Client: Which surface of the target does the binder cover?

Consultant: Mostly a helical face, with neighbouring strand and loop residues. The target is an archease domain-containing protein from an unclassified Candidatus Omnitrophota organism. Every structure and binding effect we discuss is computed, not measured.

Client: The target sequence is: MKKFELIEHTADIGVRVYAEDLKELFKNSAQALISLLVNEKKEGRKEKAIKLEAESLEELLVNWLNELISLFFAEKFLFCSCDLEIKENKPLKTLEAKIKGIDFDPYSNKINMEIKAATYHNLKIKKKQDKLEVDIIFDI

The starting design, a 63-residue minibinder, is: SEYRRRLEQNARHFAKVFREEVEANGPEGAAELLRELARRLADTFDFDFEDALDAMIKYLRQQ

In silico complex, binder last:
Amino acid sequence: MKKFELIEHTADIGVRVYAEDLKELFKNSAQALISLLVNEKKEGRKEKAIKLEAESLEELLVNWLNELISLFFAEKFLFCSCDLEIKENKPLKTLEAKIKGIDFDPYSNKINMEIKAATYHNLKIKKKQDKLEVDIIFDI
Amino acid sequence: SEYRRRLEQNARHFAKVFREEVEANGPEGAAELLRELARRLADTFDFDFEDALDAMIKYLRQQ
């Protein structure tokens, strides 16, 4: 007679992102997201502009990643690279980015996984020895 | 709420796609396209279909 069994656990996926500064942290976080969505790195020439505001850097990071997720699934645009600036103004932090990517249909091509959102779960940008790191949990 | 924030952010992008498609191809079949995009929004991101449709319509009316 079976005394216990494992149950299906909600599958989340997390990445730890390292960087020298905030600009690099946001870029590396985007690259981490893309690596979870697709296997191949690509170069893209199609340009889009992103402007975001938030009350905190953590909220700004979530907004940044969720914007890229929306672009991927709604507009069929795969982020490749960017130039971005972050300003820590008061009361709002701002991100302005010029992104490059390619057209990519996630409904007709194979992808690694569907990612619904970057979450706020235990989200904190930490400074260690003059470097930055953050753990990001995605809802899949 | 986080549900509403996610819904509105994604709906904006799906509404943009709808508008661009209608602009490019004209309004014939627009109702079917709107429903198809709202269904995709709802299914991909786990939203209620009526919520997804209403959110898209909200953004379409703003422009």
């Amino acid at each position: 007679m079976k005394k216990f069994e494992l149950i299906e656990h909600t599958a989340d996926i997390g990445v730890r992102v390292y960087a020298e500064d905030l600009k690099e942290l946001f870029k590396n976080s985007a690259q981490a997201l893309i690596s979870l969505l697709v296997n191949e790195k690509k170069e893209g020439r199609k340009e889009k502009a992103i402007k975001l505001e938030a009350e905190s850097l953590e909220e700004l990071l979530v907004n940044w990643l969720n914007e890229l997720i929306s672009l991927f699934f709604a507009e069929k645009f795969l982020f490749c690279s960017c130039d971005l600036e972050i300003k820590e103004n008061k009361p709002l932090k701002t991100l302005e980015a010029k992104i490059k990517g390619i057209d990519f249909d996630p409904y007709s091509n194979k992808i690694n996984m569907e990612i619904k959102a970057a979450t706020y779960h235990n989200l904190k940008i930490k400074k260690k020895q003059d470097k930055l790191e953050v753990d990001i949990i995605f809802d899949i | 709420s986080e549900y509403r924030r996610r819904l509105e952010q994604n709906a904006r992008h799906f509404a943009k796609v709808f508008r661009e498609e209608v602009e490019a191809n004209g309004p014939e079949g627009a109702a079917e396209l709107l429903r198809e995009l709202a269904r995709r929004l709802a299914d991909t991101f786990d939203f209620d279909f009526e919520d997804a449709l209403d959110a898209m319509i909200k953004y379409l009316r703003q422009q």

Swaps are always in the binder, and each variant is compared with the parent, the best design so far. What about Lys16Asp, Thr44Ser, Phe45Trp and Asp46Asn together?

Consultant: Lys16 and Asp46 form salt bridges with the target's Glu75 and Lys116. Thr44 meets its Phe73 and Tyr107, and Phe45 lies against its Ile69, Phe73 and Lys116. The variant comes out far behind in the prediction, with no reliable placement. Removing charge pairs while enlarging a hydrophobic contact residue may be too disruptive.

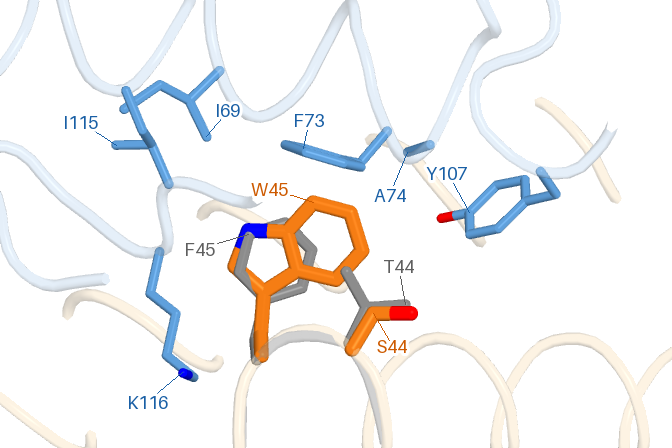
Phe45Trp and Thr44Ser overlaid on the parent's pose near target Phe73 and Lys116, with old side chains gray, new ones orange and target residues blue. Here and below, any dashes link polar atoms that lie close in one sampled model; the text follows the consensus of the predictions, so the two can differ.

Client: How does Leu41Met do?

Consultant: Leu41, in the binder's second helix, has no lasting contact with the target. The swap is predicted to be helpful, and this variant becomes the parent. Methionine makes no lasting contact either, so the interface doesn't explain the gain.

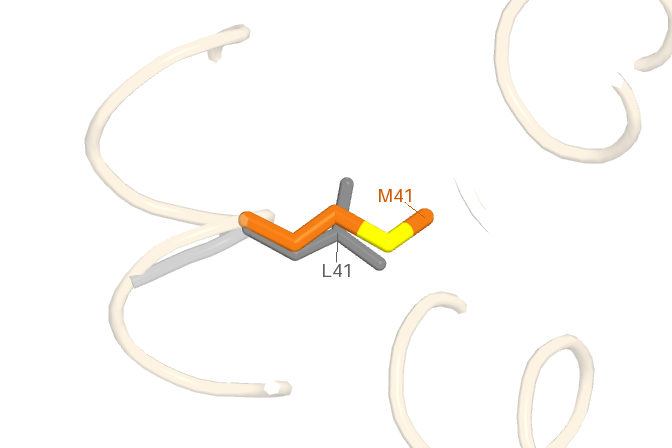
Leu41Met, with no target residue close enough to draw.

Client: And Gln9Met, Lys16Arg and Arg40Lys?

Consultant: Gln9, in the first helix, rests on the target's Asn66. Lys16 pairs with target Glu75, and Arg40 leans on target Tyr107. The prediction puts this set far behind, without a trustworthy pose. The basic swaps preserve charge, so losing Gln9's polar amide is a plausible cause, though nothing isolates it.

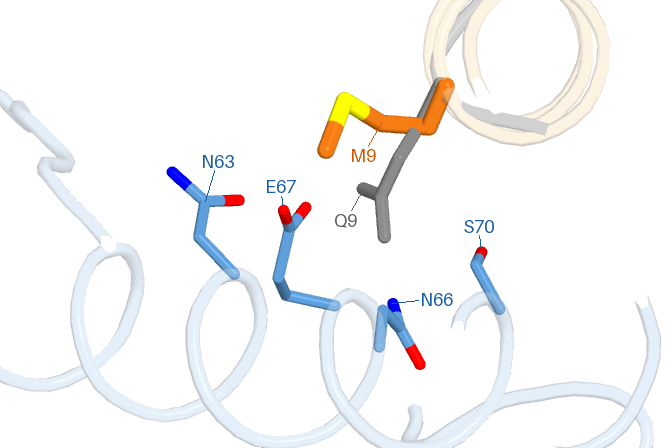
Gln9Met overlaid on the parent's pose near target Asn63, Asn66, Glu67 and Ser70.

Client: What does Val17Ile do?

Consultant: Val17, in the first helix, sits against the target's Glu75. The swap is predicted to be harmful. Isoleucine keeps that contact and gains none, which suggests extra greasy bulk is unwelcome beside the carboxylate.

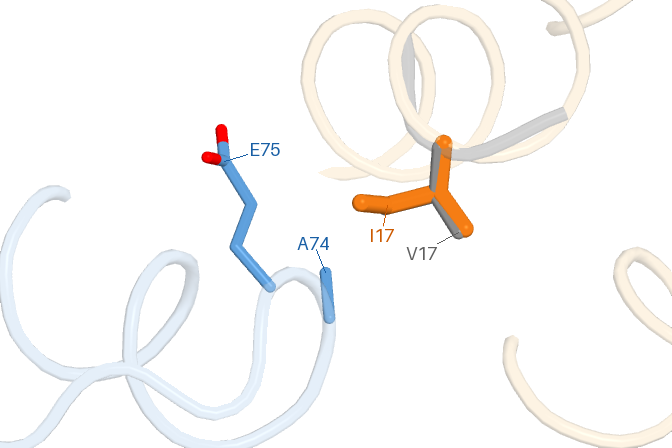
Val17Ile beside target Ala74 and Glu75.

Client: What about Phe45Met?

Consultant: Phe45, at the end of the second helix, nestles among the target's Ile69, Phe73 and Lys116. This swap alone is predicted to be very harmful, leaving the binder's position uncertain. Methionine is hydrophobic too, so the patch probably needs the shape of a flat, rigid ring.

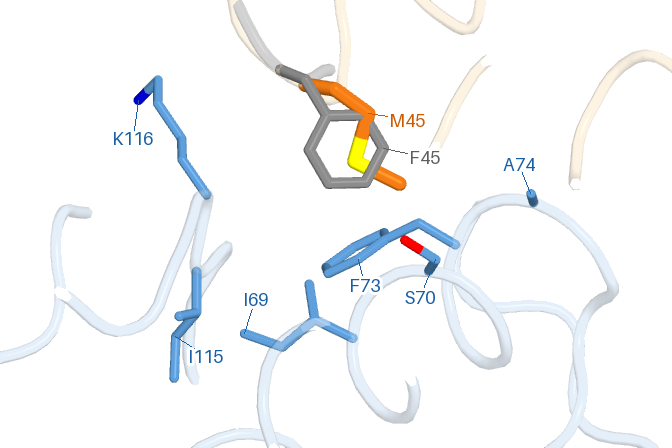
Phe45Met overlaid on the parent's pose near target Ile69, Phe73 and Lys116.

Client: Suppose we combine Arg6Gly, Val17Leu, Thr44Val and Phe45Trp?

Consultant: Arg6 touches the target's Ala117 and Val17 its Glu75. Thr44 hydrogen-bonds to target Tyr107, beside Phe45 on the hydrophobic patch. The combination comes out far behind in the prediction, and no dependable pose emerges. Glycine can destabilize a helix, valine lacks threonine's hydroxyl, and tryptophan may be oversized; any could contribute.

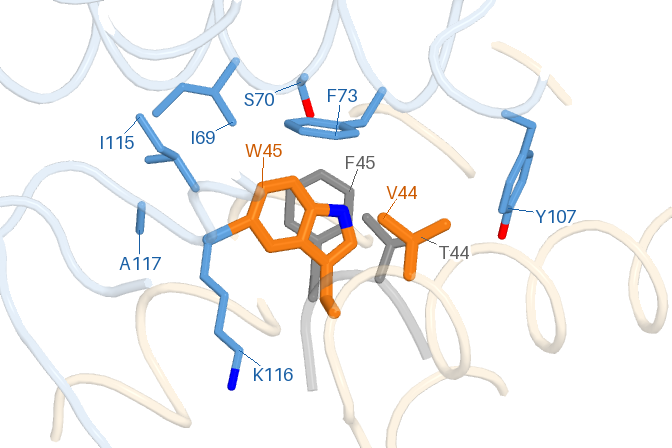
Phe45Trp and Thr44Val near target Ile69, Phe73, Tyr107 and Lys116.

Client: How about Arg5Lys, Arg12Phe and Phe14Leu?

Consultant: In this parent, Arg5 grazes the target's Glu59 and Tyr120, Arg12 forms a salt bridge with its Glu67, and Phe14 covers its Ala74. Together the swaps are predicted to be strongly harmful, with no convincing docked arrangement. Phenylalanine cannot pair with Glu67, and leucine may cover Ala74 less well.

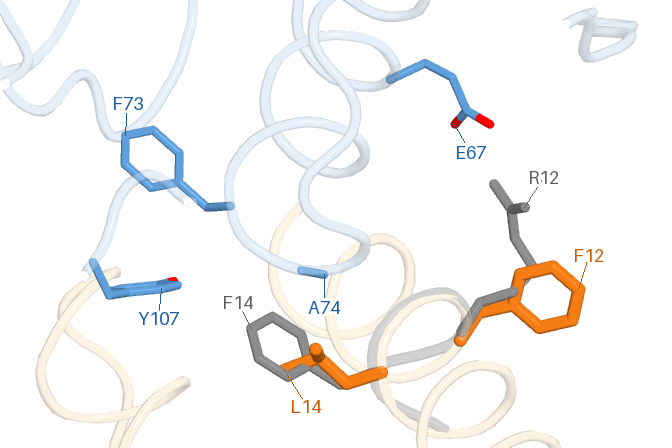
Arg12Phe and Phe14Leu overlaid on the parent's pose near target Glu67, Phe73 and Ala74.

Client: And Glu20Gln by itself?

Consultant: Glu20, further along the first helix, makes no persistent target contact. The swap is predicted to be harmless, with no real gain, so the parent stays. Glutamine also stays clear, so the lost charge presumably matters little here.

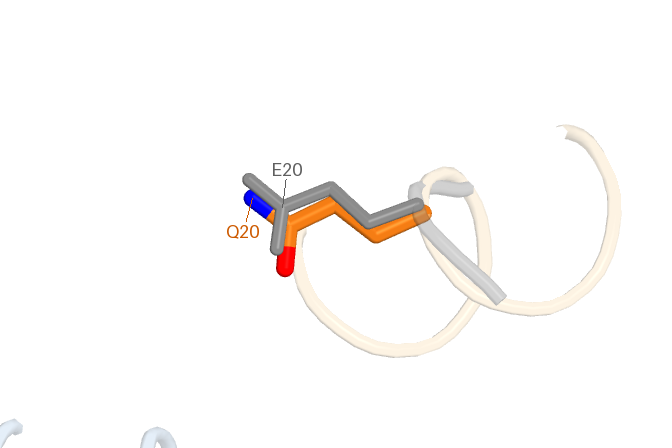
Glu20Gln, with no target residue near enough to show.

Client: What happens with Gln9Ala, Thr44Leu and Asp46Gln?

Consultant: Gln9 meets the target's Asn66, Thr44 its Phe73 and Tyr107, and Asp46, in a loop, its Lys116. This variant falls far behind in the prediction and cannot be placed reliably. It strips polar groups from positions 9 and 44 and the charge opposite Lys116, perhaps weakening separate parts of the interface at once.

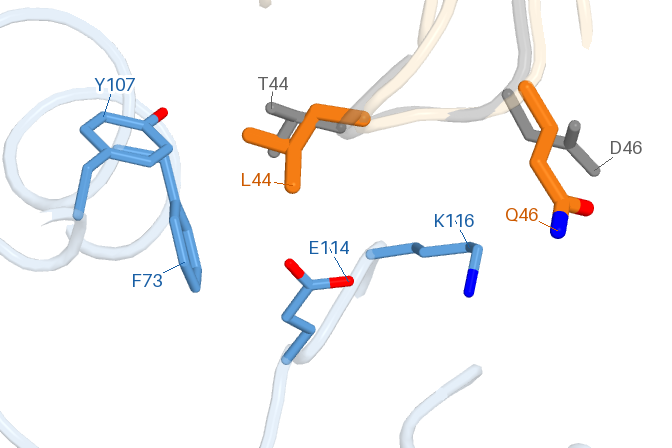
Thr44Leu and Asp46Gln near target Phe73, Tyr107, Glu114 and Lys116.

Client: What about Val17Ala, Arg35Glu and Arg39Gln?

Consultant: Val17 contacts the target's Glu75, while both arginines, in the second helix, lack steady partners there. The variant comes out ahead in the prediction and is the new parent. Ala17 just brushes target Ala74, and Glu35 and Gln39 stay clear. The binder's His13 now rests against target Glu67, its Glu20 approaches the like-charged Glu75, and its Thr44 loses the Tyr107 hydrogen bond. A smaller residue 17 may let the helix settle closer, consistent with the isoleucine result, but the other swaps could share the credit.

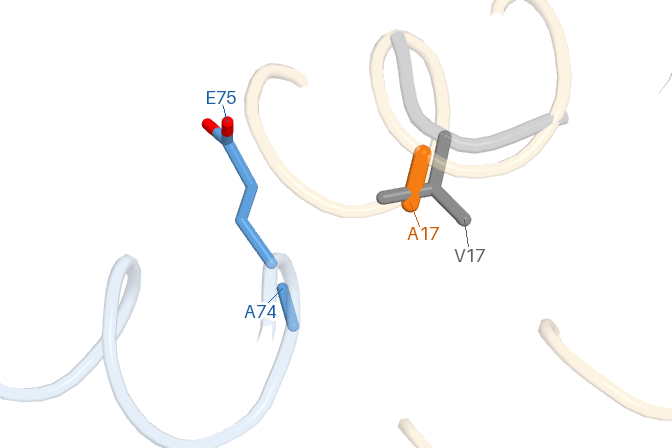
Val17Ala beside target Ala74 and Glu75.

Client: How do Glu2Arg, Arg5Phe and Glu20Gln fare?

Consultant: Glu2 lies against the target's Tyr120, which Arg5 skims, and Glu20 is near target Glu75. The trio is predicted to be harmful. Arg2 keeps the Tyr120 contact, Phe5 meets target Asn63, and Gln20 only grazes Glu75. An aromatic at position 5 may suit this polar area near target Glu59 poorly.

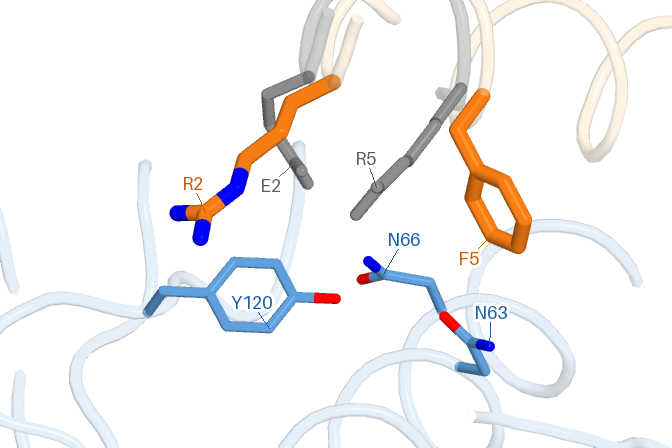
Arg5Phe and Glu2Arg near target Asn63, Asn66 and Tyr120.

Client: And Glu2Trp, Phe45Thr and Asp46Pro?

Consultant: Glu2 touches the target's Tyr120, Phe45 fills its hydrophobic patch, and Asp46 pairs with its Lys116. The prediction has this variant far behind, with its docking unresolved. Losing the ring and the neighbouring salt bridge could account for that, so tryptophan at position 2 cannot be judged.

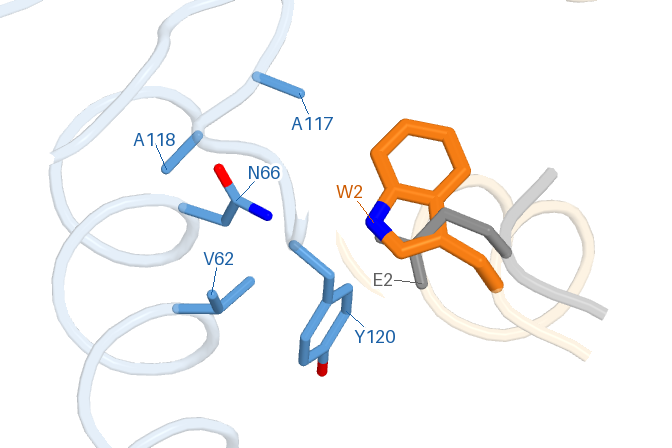
Glu2Trp overlaid on the parent's pose near target Asn66, Ala117 and Tyr120.

Client: What of Glu2Arg, Glu20Gln, Glu23Ala and Asp48Pro?

Consultant: Glu2 again starts against the target's Tyr120, and Glu20 near its Glu75. The binder's Glu23 and loop residue Asp48 have no regular target contact. These swaps are predicted to be helpful, and all pass into the new parent. Arg2 retains Tyr120, Gln20 hydrogen-bonds to Glu75, and Ala23 and Pro48 stay clear. The binder's Lys16 loses its Glu75 salt bridge but also escapes the like charge of target Lys48.

Turning repulsion into a hydrogen bond may help, and Glu20Gln made no difference when that repulsion was absent. Still, no swap is isolated here. The first two also accompanied Arg5Phe, which casts more suspicion on that phenylalanine.

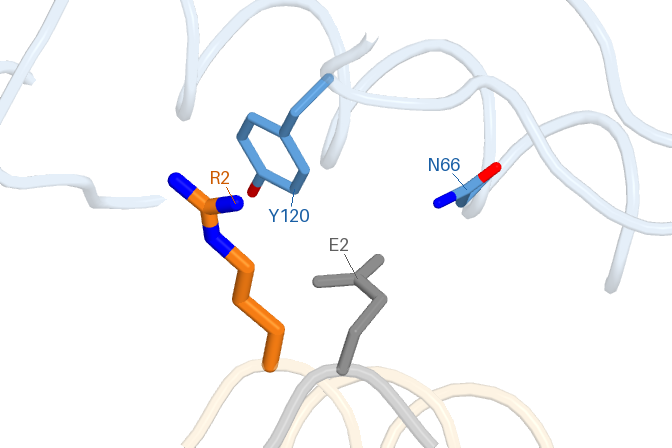
Glu2Arg near target Asn66 and Tyr120.

Client: What do Arg5Glu, Arg6Asn and Arg12Glu do?

Consultant: Arg5 and Arg12 now form salt bridges with the target's Glu59 and Glu67, while Arg6 lightly touches its Lys116 and Ala117. This variant comes out behind in the prediction. Glu5 faces Glu59's like charge, Asn6 grazes target Asn66, and Glu12 loses contact, though the binder's Thr44 regains its bond to target Tyr107. These acidic target residues apparently favor positive partners.

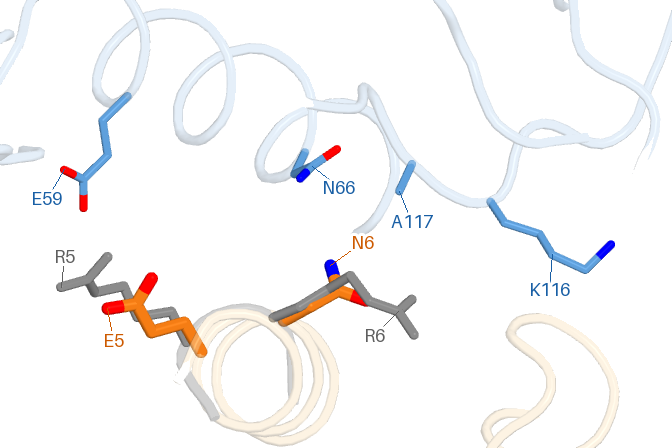
Arg5Glu and Arg6Asn near target Glu59, Asn66, Lys116 and Ala117.

Client: How about Gln9Tyr, His13Arg, Lys16Arg and Thr44Phe?

Consultant: Gln9 hydrogen-bonds to the target's Glu67 and Asn63 backbone. His13 bonds to its Glu67 and Glu75 while lying over Ser70 and Leu71. Lys16 touches target Glu75, and Thr44 target Phe73. The set is predicted to be very harmful, yielding no credible pose. Every replacement is larger, so crowding and broken hydrogen bonds are likely explanations.

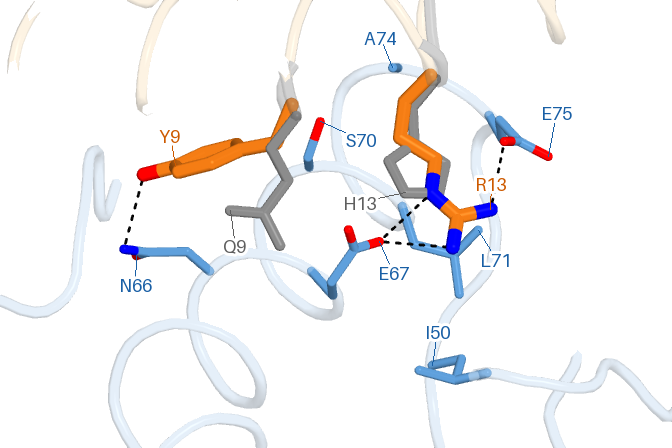
His13Arg and Gln9Tyr near target Asn66, Glu67, Ser70, Leu71 and Glu75.

Client: And Arg2Val, Gln9Leu, Phe14Tyr and Ala17Val?

Consultant: Arg2 contacts the target's Tyr120, Gln9 makes those same hydrogen bonds, Phe14 covers target Ala74, and Ala17 brushes it. In the prediction, the variant comes out far behind. Val2 and Tyr14 keep their partners, and Val17 meets target Glu75. Leu9 lies against target Asn66 and Glu67 without hydrogen bonds. Elsewhere in the binder, Gln20 loses its bond and His13 its packing against Glu67, although Lys16 recovers its salt bridge and Thr44 its hydrogen bond. The lost amide and restored bulk at position 17 may outweigh those recoveries.

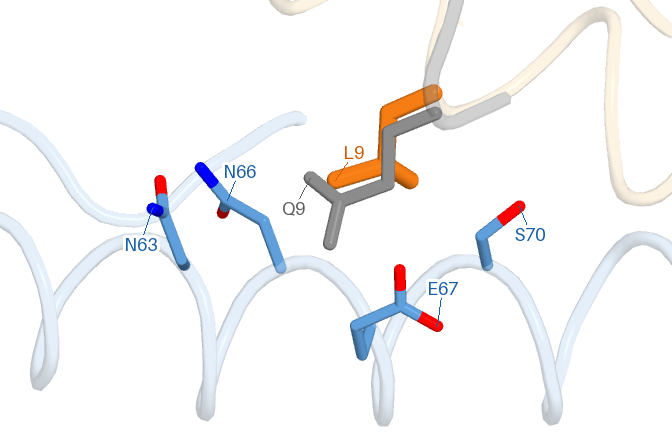
Gln9Leu near target Asn63, Asn66, Glu67 and Ser70.

Client: What about Phe45Ser alone?

Consultant: Phe45 still sits among the target's Ile69, Phe73 and Lys116. The swap is predicted to be severely harmful. Serine only just reaches Lys116. The binder's Thr44 now leans on target Tyr107, while its Asp46 loses the salt bridge and nears target Asp139. The ring probably both fills the patch and positions the adjacent loop.

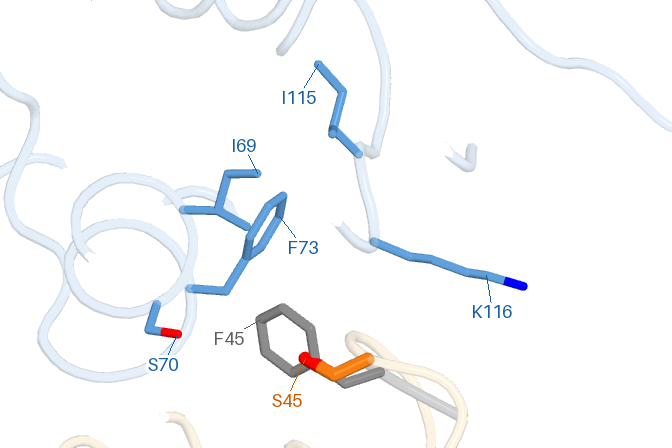
Phe45Ser near target Ile69, Phe73 and Lys116.

Client: Which design is best overall?

Consultant: The one carrying Glu2Arg, Val17Ala, Glu20Gln, Glu23Ala, Arg35Glu, Arg39Gln, Leu41Met and Asp48Pro. It comes out far ahead of the start in the prediction, with a confidently modelled interface.

Its sequence is: SRYRRRLEQNARHFAKAFRQEVAANGPEGAAELLEELAQRMADTFDFPFEDALDAMIKYLRQQ

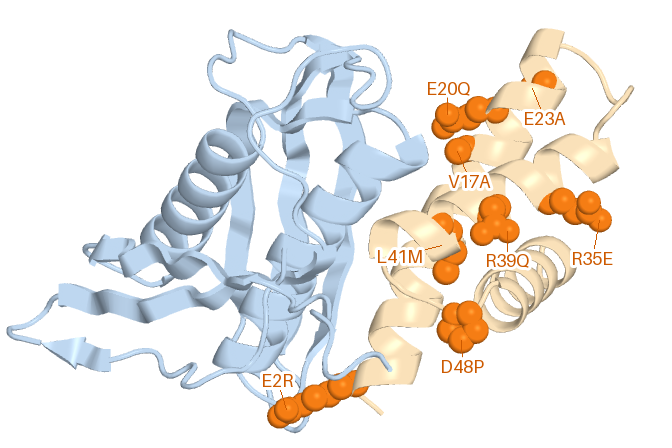
The final complex, with the target pale blue, the binder pale orange and side chains that differ from the start as orange spheres.

Client: So what does this target want from a binder?

Consultant: The predictions most clearly favor phenylalanine at binder position 45, against the target's Ile69, Phe73 and Lys116, with Thr44 and the acidic Asp46 alongside. On the first helix, they favor Arg5 and Arg12 opposite target Glu59 and Glu67, and hydrogen bonding from Gln9, His13 and Gln20 to target Asn63, Glu67 and Glu75. The binder's Asn10, never varied, bonds to target Ser70, and its Phe14 covers target Ala74. Position 17 seems best kept small, and methionine is favored at 41.

Apart from positions 17, 41 and 45, these preferences rest mostly on grouped swaps. The predictions argue against replacing the Phe45 ring, adding bulk at 17, making position 9 hydrophobic, or placing acids opposite the target's glutamates.